# A nanobody against a Variovorax barstar domain

The target is a barstar (barnase inhibitor) domain-containing protein from an unclassified Variovorax.

Target sequence: MVWDAFSDSLWSGIHELSSEEVLIVWHGYPDLKAGDPECFKRVREILNEIAQTLSNPAYGAGKKVHLLVALVEPA

Starting nanobody, numbered sequentially along the chain: EVQLVESGGGLVQPGGSLRLSCVGSGRSFSKAFVGWYRQAPGQEPEFLARIGRASFTIYADSVKGRFTISRDLAKSTVYLQMDYLKPEDTAVYYCNALIPRTNSEAWGQGTQVTVSS

This is the structural model for those sequences.
């Protein structure tokens, strides 16, 4: 339930943007990956699924969004 | 697999209301994006509304303000509340489930809604 609410909220927030191409830049991912690898894995799975479904117009009533996620190490 | 059963259709006067139900089977139904479509004779299916697994909804402009999609996860049911019905709402109404994890789709058999003065 909590993961489904997170997923739905992120999906709809991206879908409501005016752009058909969206980039998420994920700073600091190594801290989560090291400290809670199961959570990191779950977030990555959710992001991949969101990218897949945003690109399919059946989900978005005809609108498609191409989502890319960039994992960026801390500077 | 997900199977869907619609109910709640019928004959109603213009200005009236109906609530359609879509009951889903299987655990995958709780993870599906569920939508409603309608099709009048000789026309292509028209998208009406879709609800996510938790909270978000999308509506077609043609029904915004009159139709409300909602979901009861405990009952494995998605509803379409239809208010202020017009003769042009007459159609067979279908529910549809899109399951992202398996990249699959299921449709119900449809329920007839007739709005007649």
């Amino acid at each position: 339930m909590v993961w489904d609410a997170f997923s739905d909220s992120l999906w709809s927030g991206i879908h409501e943007l005016s752009s058909e191409e969206v980039l998420i830049v994920w700073h600091g991912y190594p801290d989560l990956k090291a400290g809670d690898p199961e959570c990191f894995k779950r977030v990555r799975e959710i992001l991949n699924e969101i990218a897949q479904t945003l690109s399919n117009p059946a989900y978005g009533a005809g609108k498609k969004v191409h989502l890319l996620v960039a994992l960026v190490e801390p500077a | 697999e997900v199977q869907l059963v619609e109910s709640g259709g019928g004959l109603v006067q213009p200005g009236g209301s109906l609530r359609l139900s879509c009951v889903g089977s299987g655990r995958s139904f709780s993870k599906a994006f569920v939508g409603w479509y309608r099709q009048a004779p000789g026309q292509e299916p028209e998208f009406l509304a879709r609800i996510g697994r938790a909270s978000f909804t999308i509506y077609a402009d043609s029904v915004k303000g009159r139709f409300t999609i909602s979901r009861d996860l405990a009952k494995s049911t998605v509803y379409l509340q239809m208010d202020y019905l017009k003769p042009e709402d007459t159609a067979v109404y279908y529910c549809n489930a899109l399951i992202p994890r398996t990249n699959s789709e299921a449709w119900g058999q449809g329920t007839q809604v007739t709005v007649s003065s």

All structures and binding outcomes here are computed predictions, with no experimental measurement behind them.

## CDR1 and CDR2 against the target's helices

The first step, F33L + R53L, is expected to weaken the complex greatly. In the starting design, our initial reference, binder F33 in CDR1 packs against target W11 and Y59. Binder R53 in CDR2 forms salt bridges with target D8 and E49, hydrogen-bonds to S7 and lies against D4. The variant cannot be placed reliably on the target. Leucine offers neither an aromatic face nor a charge, so either loss could be responsible.

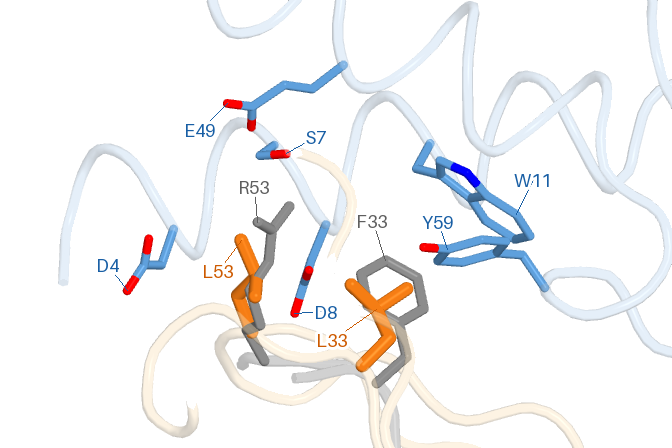
F33L and R53L near target D4, D8, W11, E49 and Y59, with old side chains gray, new ones orange and target residues blue. The close-ups each come from a single predicted structure, whose polar contacts are dashed; the text goes by what most predictions agree on, which may be fewer bonds.

With G52F + P100I, the variant is predicted roughly to match the reference, which stays in place. Binder G52 only grazes target D8, whereas F52 reaches W11. In CDR3, I100 meets the same target residues as proline: E49, T53 and Y59. However, binder R53 loses its bonds to S7 and D8, which may offset the added packing.

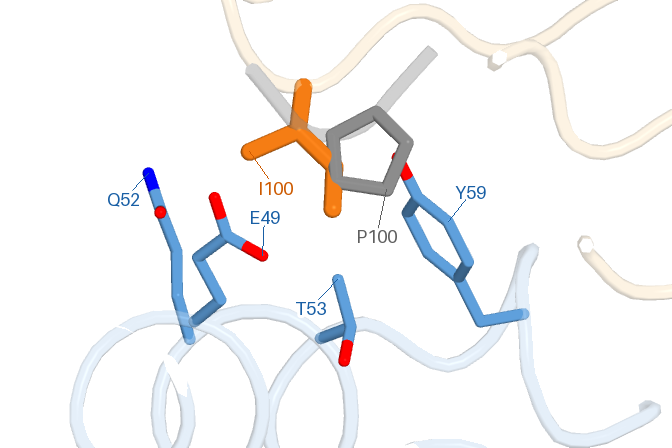
P100I beside target E49, Q52, T53 and Y59.

G52L + L98F weakens predicted binding and is set aside. Binder L98 in CDR3 normally rests on target A58 and Y59, but this variant has no dependable binding geometry. Since position 52 has just accepted a larger residue, suspicion falls on the rigid ring at 98, although the pair does not isolate it.

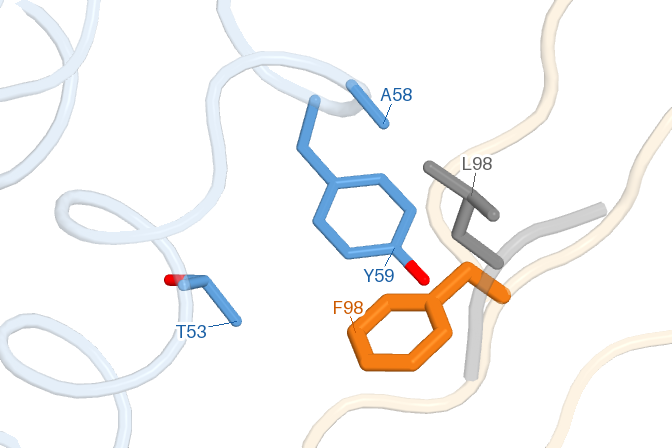
L98F beside target T53, A58 and Y59.

With F33V + P100L, the modelled hold on the target loosens sharply, and no clear arrangement emerges. Valine is probably too short to replace the binder's ring against target W11 and Y59. Leucine at 100 resembles the isoleucine tolerated earlier, making position 33 the likelier cause.

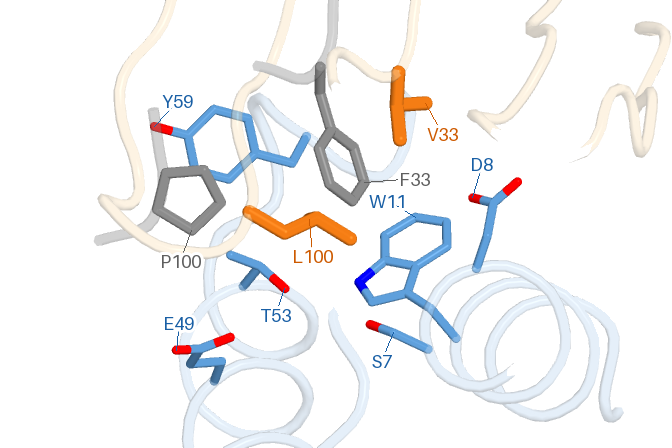
F33V and P100L with target W11, E49, T53 and Y59.

Upon R53W + L98Y, the complex is predicted to form far less readily. Tryptophan cannot reproduce the salt bridges of binder R53 to target D8 and E49, while tyrosine puts a bulky ring where L98 meets target A58 and Y59. The binding mode is uncertain, so these remain chemical inferences.

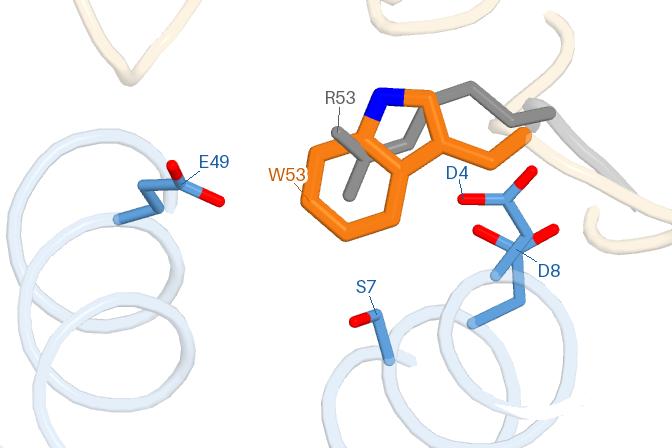
R53W among target D4, S7, D8 and E49.

## Around target W11 and Y59

F33I + I58F is expected to weaken the complex severely. In the reference, binder F33 and CDR2 residue I58 both touch target W11, and I58 also lies on G60 in a target loop. The variant finds no well-defined position. Removing a ring at one site and adding one at the other preserves hydrophobicity, but apparently not the fit.

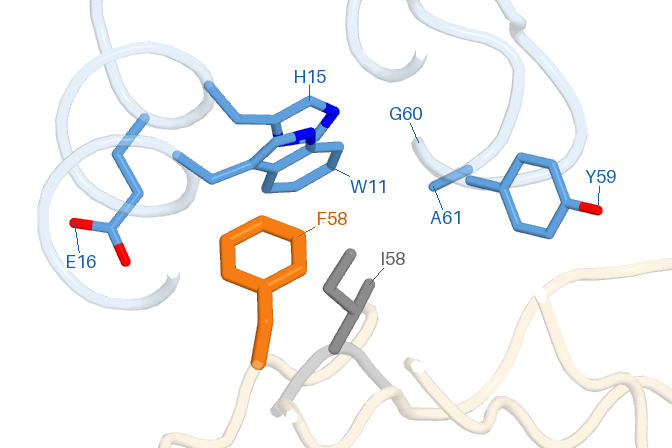
I58F near target W11, H15, Y59, G60 and A61.

If F33V + G52A is introduced, the reference remains by far the better predicted binder. Alanine adds just a methyl group near target D8, while valine again removes the ring that lies against W11 and Y59. No trustworthy complex results, strengthening the inference that binder position 33 needs phenylalanine.

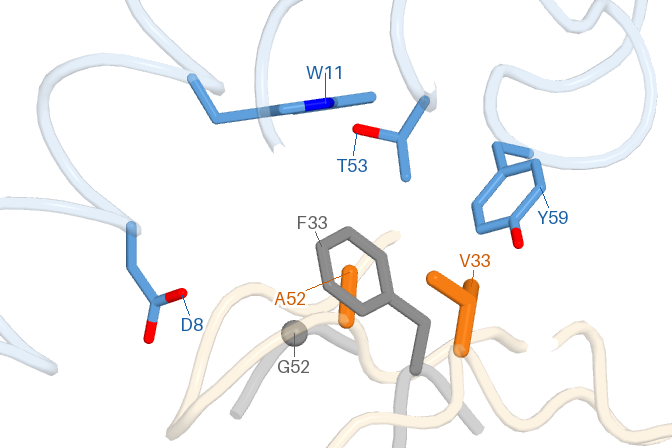
F33V and G52A near target D8, W11, T53 and Y59.

I58M + P100A improves predicted binding and becomes the reference. Binder M58 keeps target G60 but leaves W11. A100 retains the packing on target E49, gives up that on T53 and Y59, and makes backbone hydrogen bonds to Q52 and Y59. Replacing proline frees an amide NH and relaxes the backbone, which may permit these bonds, though neither substitution is tested alone.

Nearby, binder F56 gains a backbone hydrogen bond to target D8, and A54 shifts its packing from D8 to D4. R53 loses its S7 hydrogen bond and D8 salt bridge, so these appear dispensable.

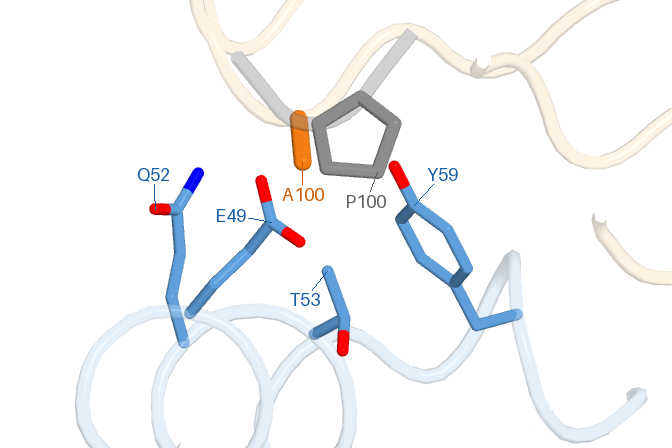
P100A beside target E49, Q52, T53 and Y59.

## The rim around target D8

With R53P + S55G, the predicted hold loosens greatly, and the reference stands. Binder R53 and S55 both hydrogen-bond through their backbones to target D8, and R53 still pairs with E49. Proline removes an amide NH and the charge, while glycine makes the loop more flexible. Either could explain why the binder no longer settles in a defined place.

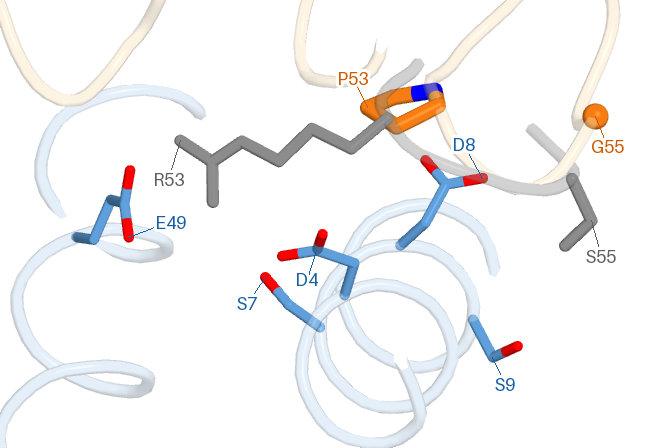
R53P and S55G near target D4, S7, D8, S9 and E49.

Upon F33M + I99A, the modelled complex forms much less readily and its geometry is unresolved. Binder I99 only brushes target Y59, although it might support CDR3 internally. The more direct loss is F33, whose flat face against target W11 and Y59 a flexible methionine probably cannot imitate.

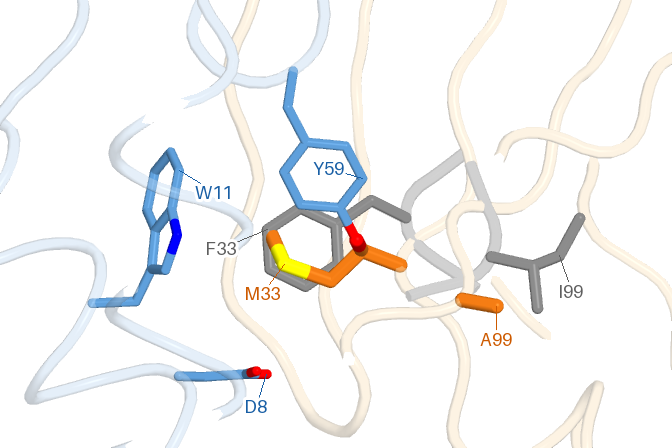
F33M and I99A with target D8, W11 and Y59.

F56T + T102D is expected to weaken the complex greatly, and yields no reliable structure. Binder F56 covers target D8, W11 and S12 along a helix, a surface too broad for threonine. T102 in CDR3 has no persistent target contact, so the missing ring is the simpler explanation, though the added charge may contribute.

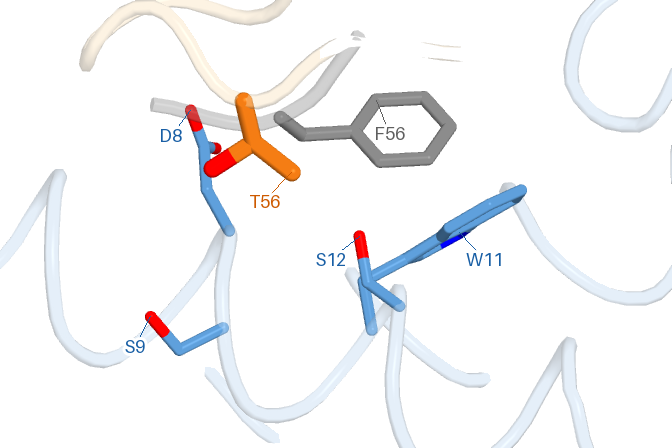
F56T against target D8, S9, W11 and S12.

## From target W11 to the loop at G60 and A61

If G52H + N103D is introduced, the reference is predicted to be outperformed, and this variant replaces it. Binder H52 packs on target W11, which glycine does not reach. Binder M58 also touches W11 and A54 returns to D8. In exchange, F33 leaves W11, while R50 loses its packing on target Y59 and A100 its hydrogen bond there.

Histidine may suit this spot because its ring can both pack and hydrogen-bond. Binder D103 only skims target Q52, as asparagine does, so the contacts do not reveal its share of the gain.

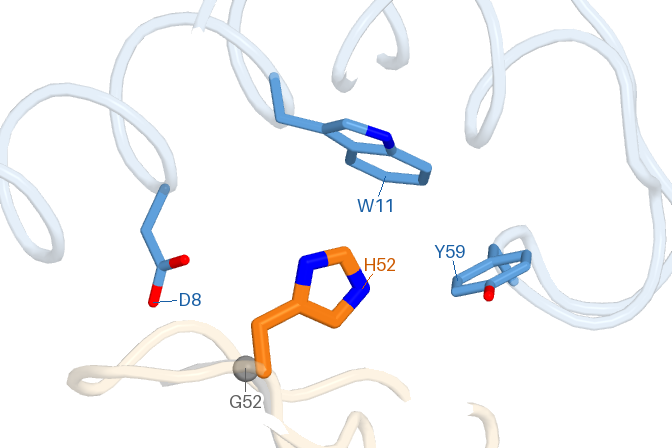
G52H beside target D8, W11 and Y59.

R50F + L98A greatly weakens predicted binding, leaving the binder's placement uncertain. Both positions face target A58: binder R50 in CDR2 hydrogen-bonds to its backbone, and L98 packs on it and Y59. Phenylalanine cannot donate that bond, and alanine probably leaves a gap.

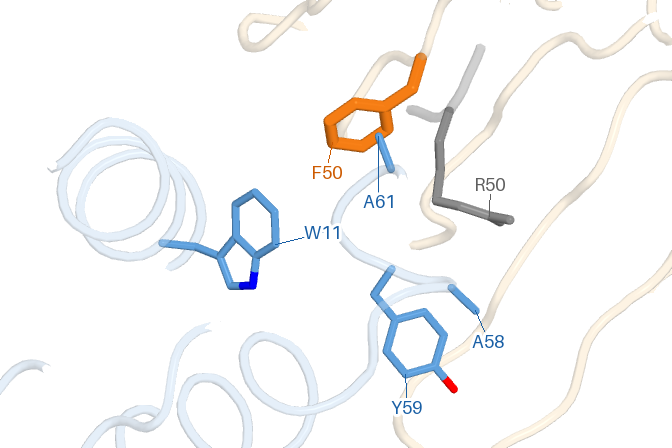
R50F near target W11, A58, Y59 and A61.

With H52S + L98F, the computed hold loosens sharply, with no convincing complex. Serine is probably too small to keep the contact of binder H52 with target W11. Yet the starting design manages with glycine there, so crowding by F98 against target A58 and Y59 is again plausible.

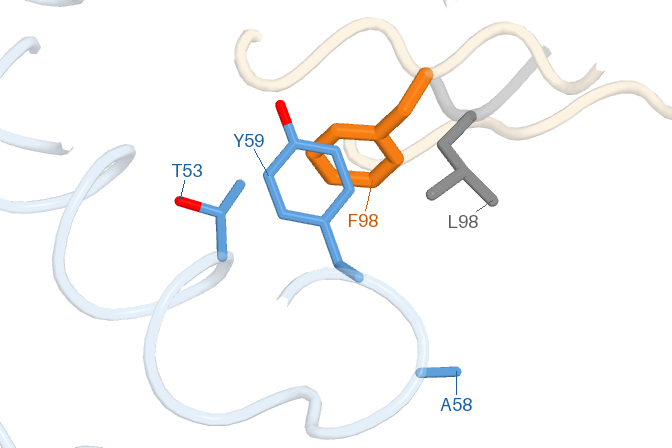
L98F beside target T53, A58 and Y59.

Upon K31R + M58I, the complex is predicted to form more readily, giving a new reference. Binder R31 in CDR1 keeps the lysine's salt bridge to target D4 and remains near the like-charged target R42. I58, the original residue, stays on target G60 and A61 but lacks methionine's contact with W11. These contacts do not explain the gain. Arginine's broader charged group or isoleucine's lower flexibility might contribute.

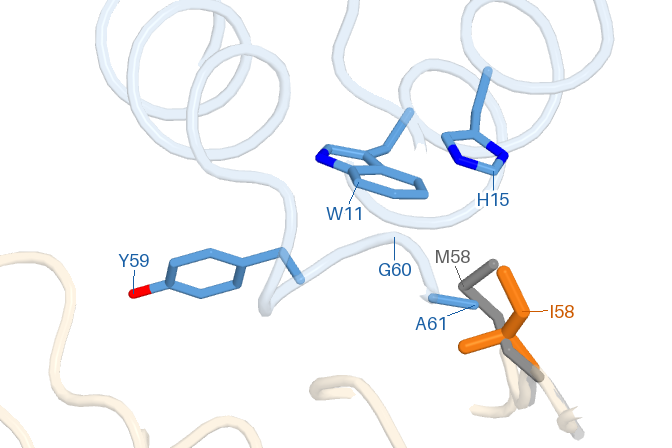
M58I near target W11, H15, Y59, G60 and A61.

I58M + L98F is expected to weaken the complex greatly, and the reference is retained. The substitutions alter the binder's packing on target G60 and A61 and on A58 and Y59, and no dependable arrangement is found. Methionine at 58 is compatible with earlier references, whereas every variant with a ring at 98 fares worse. L98F is therefore the likelier cause.

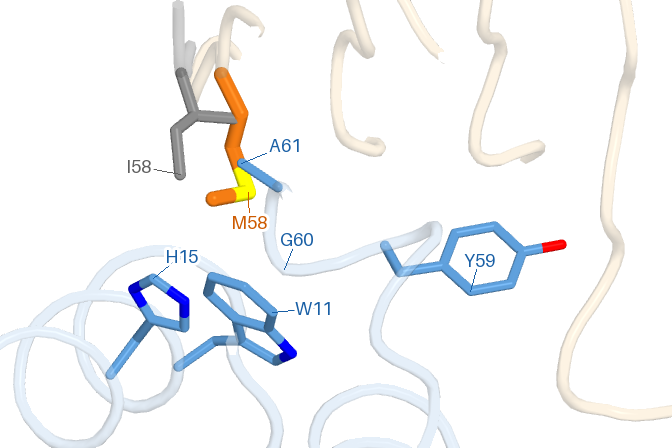
I58M near target W11, H15, Y59, G60 and A61.

## What the target asks of a binder

The best design is the product of the K31R + M58I step and differs from the start by K31R + G52H + P100A + N103D. It is predicted to bind far better than the starting nanobody, with a confidently modelled interface.

Final sequence: EVQLVESGGGLVQPGGSLRLSCVGSGRSFSRAFVGWYRQAPGQEPEFLARIHRASFTIYADSVKGRFTISRDLAKSTVYLQMDYLKPEDTAVYYCNALIARTDSEAWGQGTQVTVSS

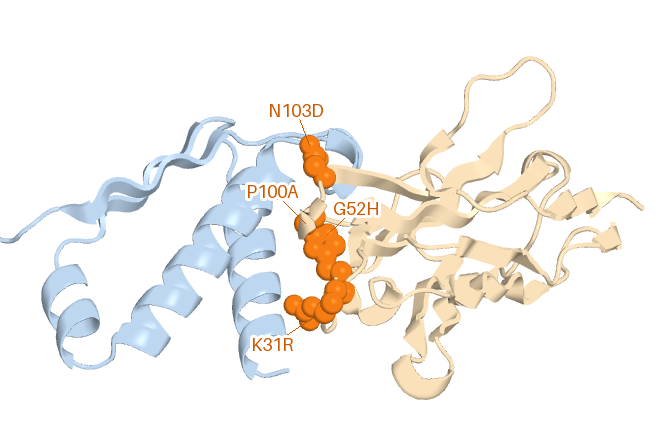
The final complex, with the target pale blue, the binder pale orange and side chains that differ from the start as orange spheres.

Around target W11 and Y59, the predictions favor rings at binder positions 33, 52 and 56. F33 packs on Y59, F56 covers D8, W11 and S12, and H52 packs on W11 while hydrogen-bonding to the Y59 backbone. Against target A58 and Y59, they favor a medium-sized aliphatic residue, binder L98. The target's G60 and A61 loop takes isoleucine or methionine at 58, with framework F47 also resting on A61.

The polar surface calls for positive charges and backbone hydrogen bonds. Binder R31 pairs with target D4 and R53 with E49, while R50 bonds to the A58 backbone. The CDR2 backbone from 53 to 56 holds target D8, and a small alanine at 100 accompanies a backbone bond to target Q52.

The predictions argue against aliphatic replacements for F33, rings or alanine at 98, threonine at 56, and uncharged replacements for R50 or R53. Because every step pairs substitutions, these preferences are inferred, and they are best supported at positions 33, 53 and 98, where different pairings agree.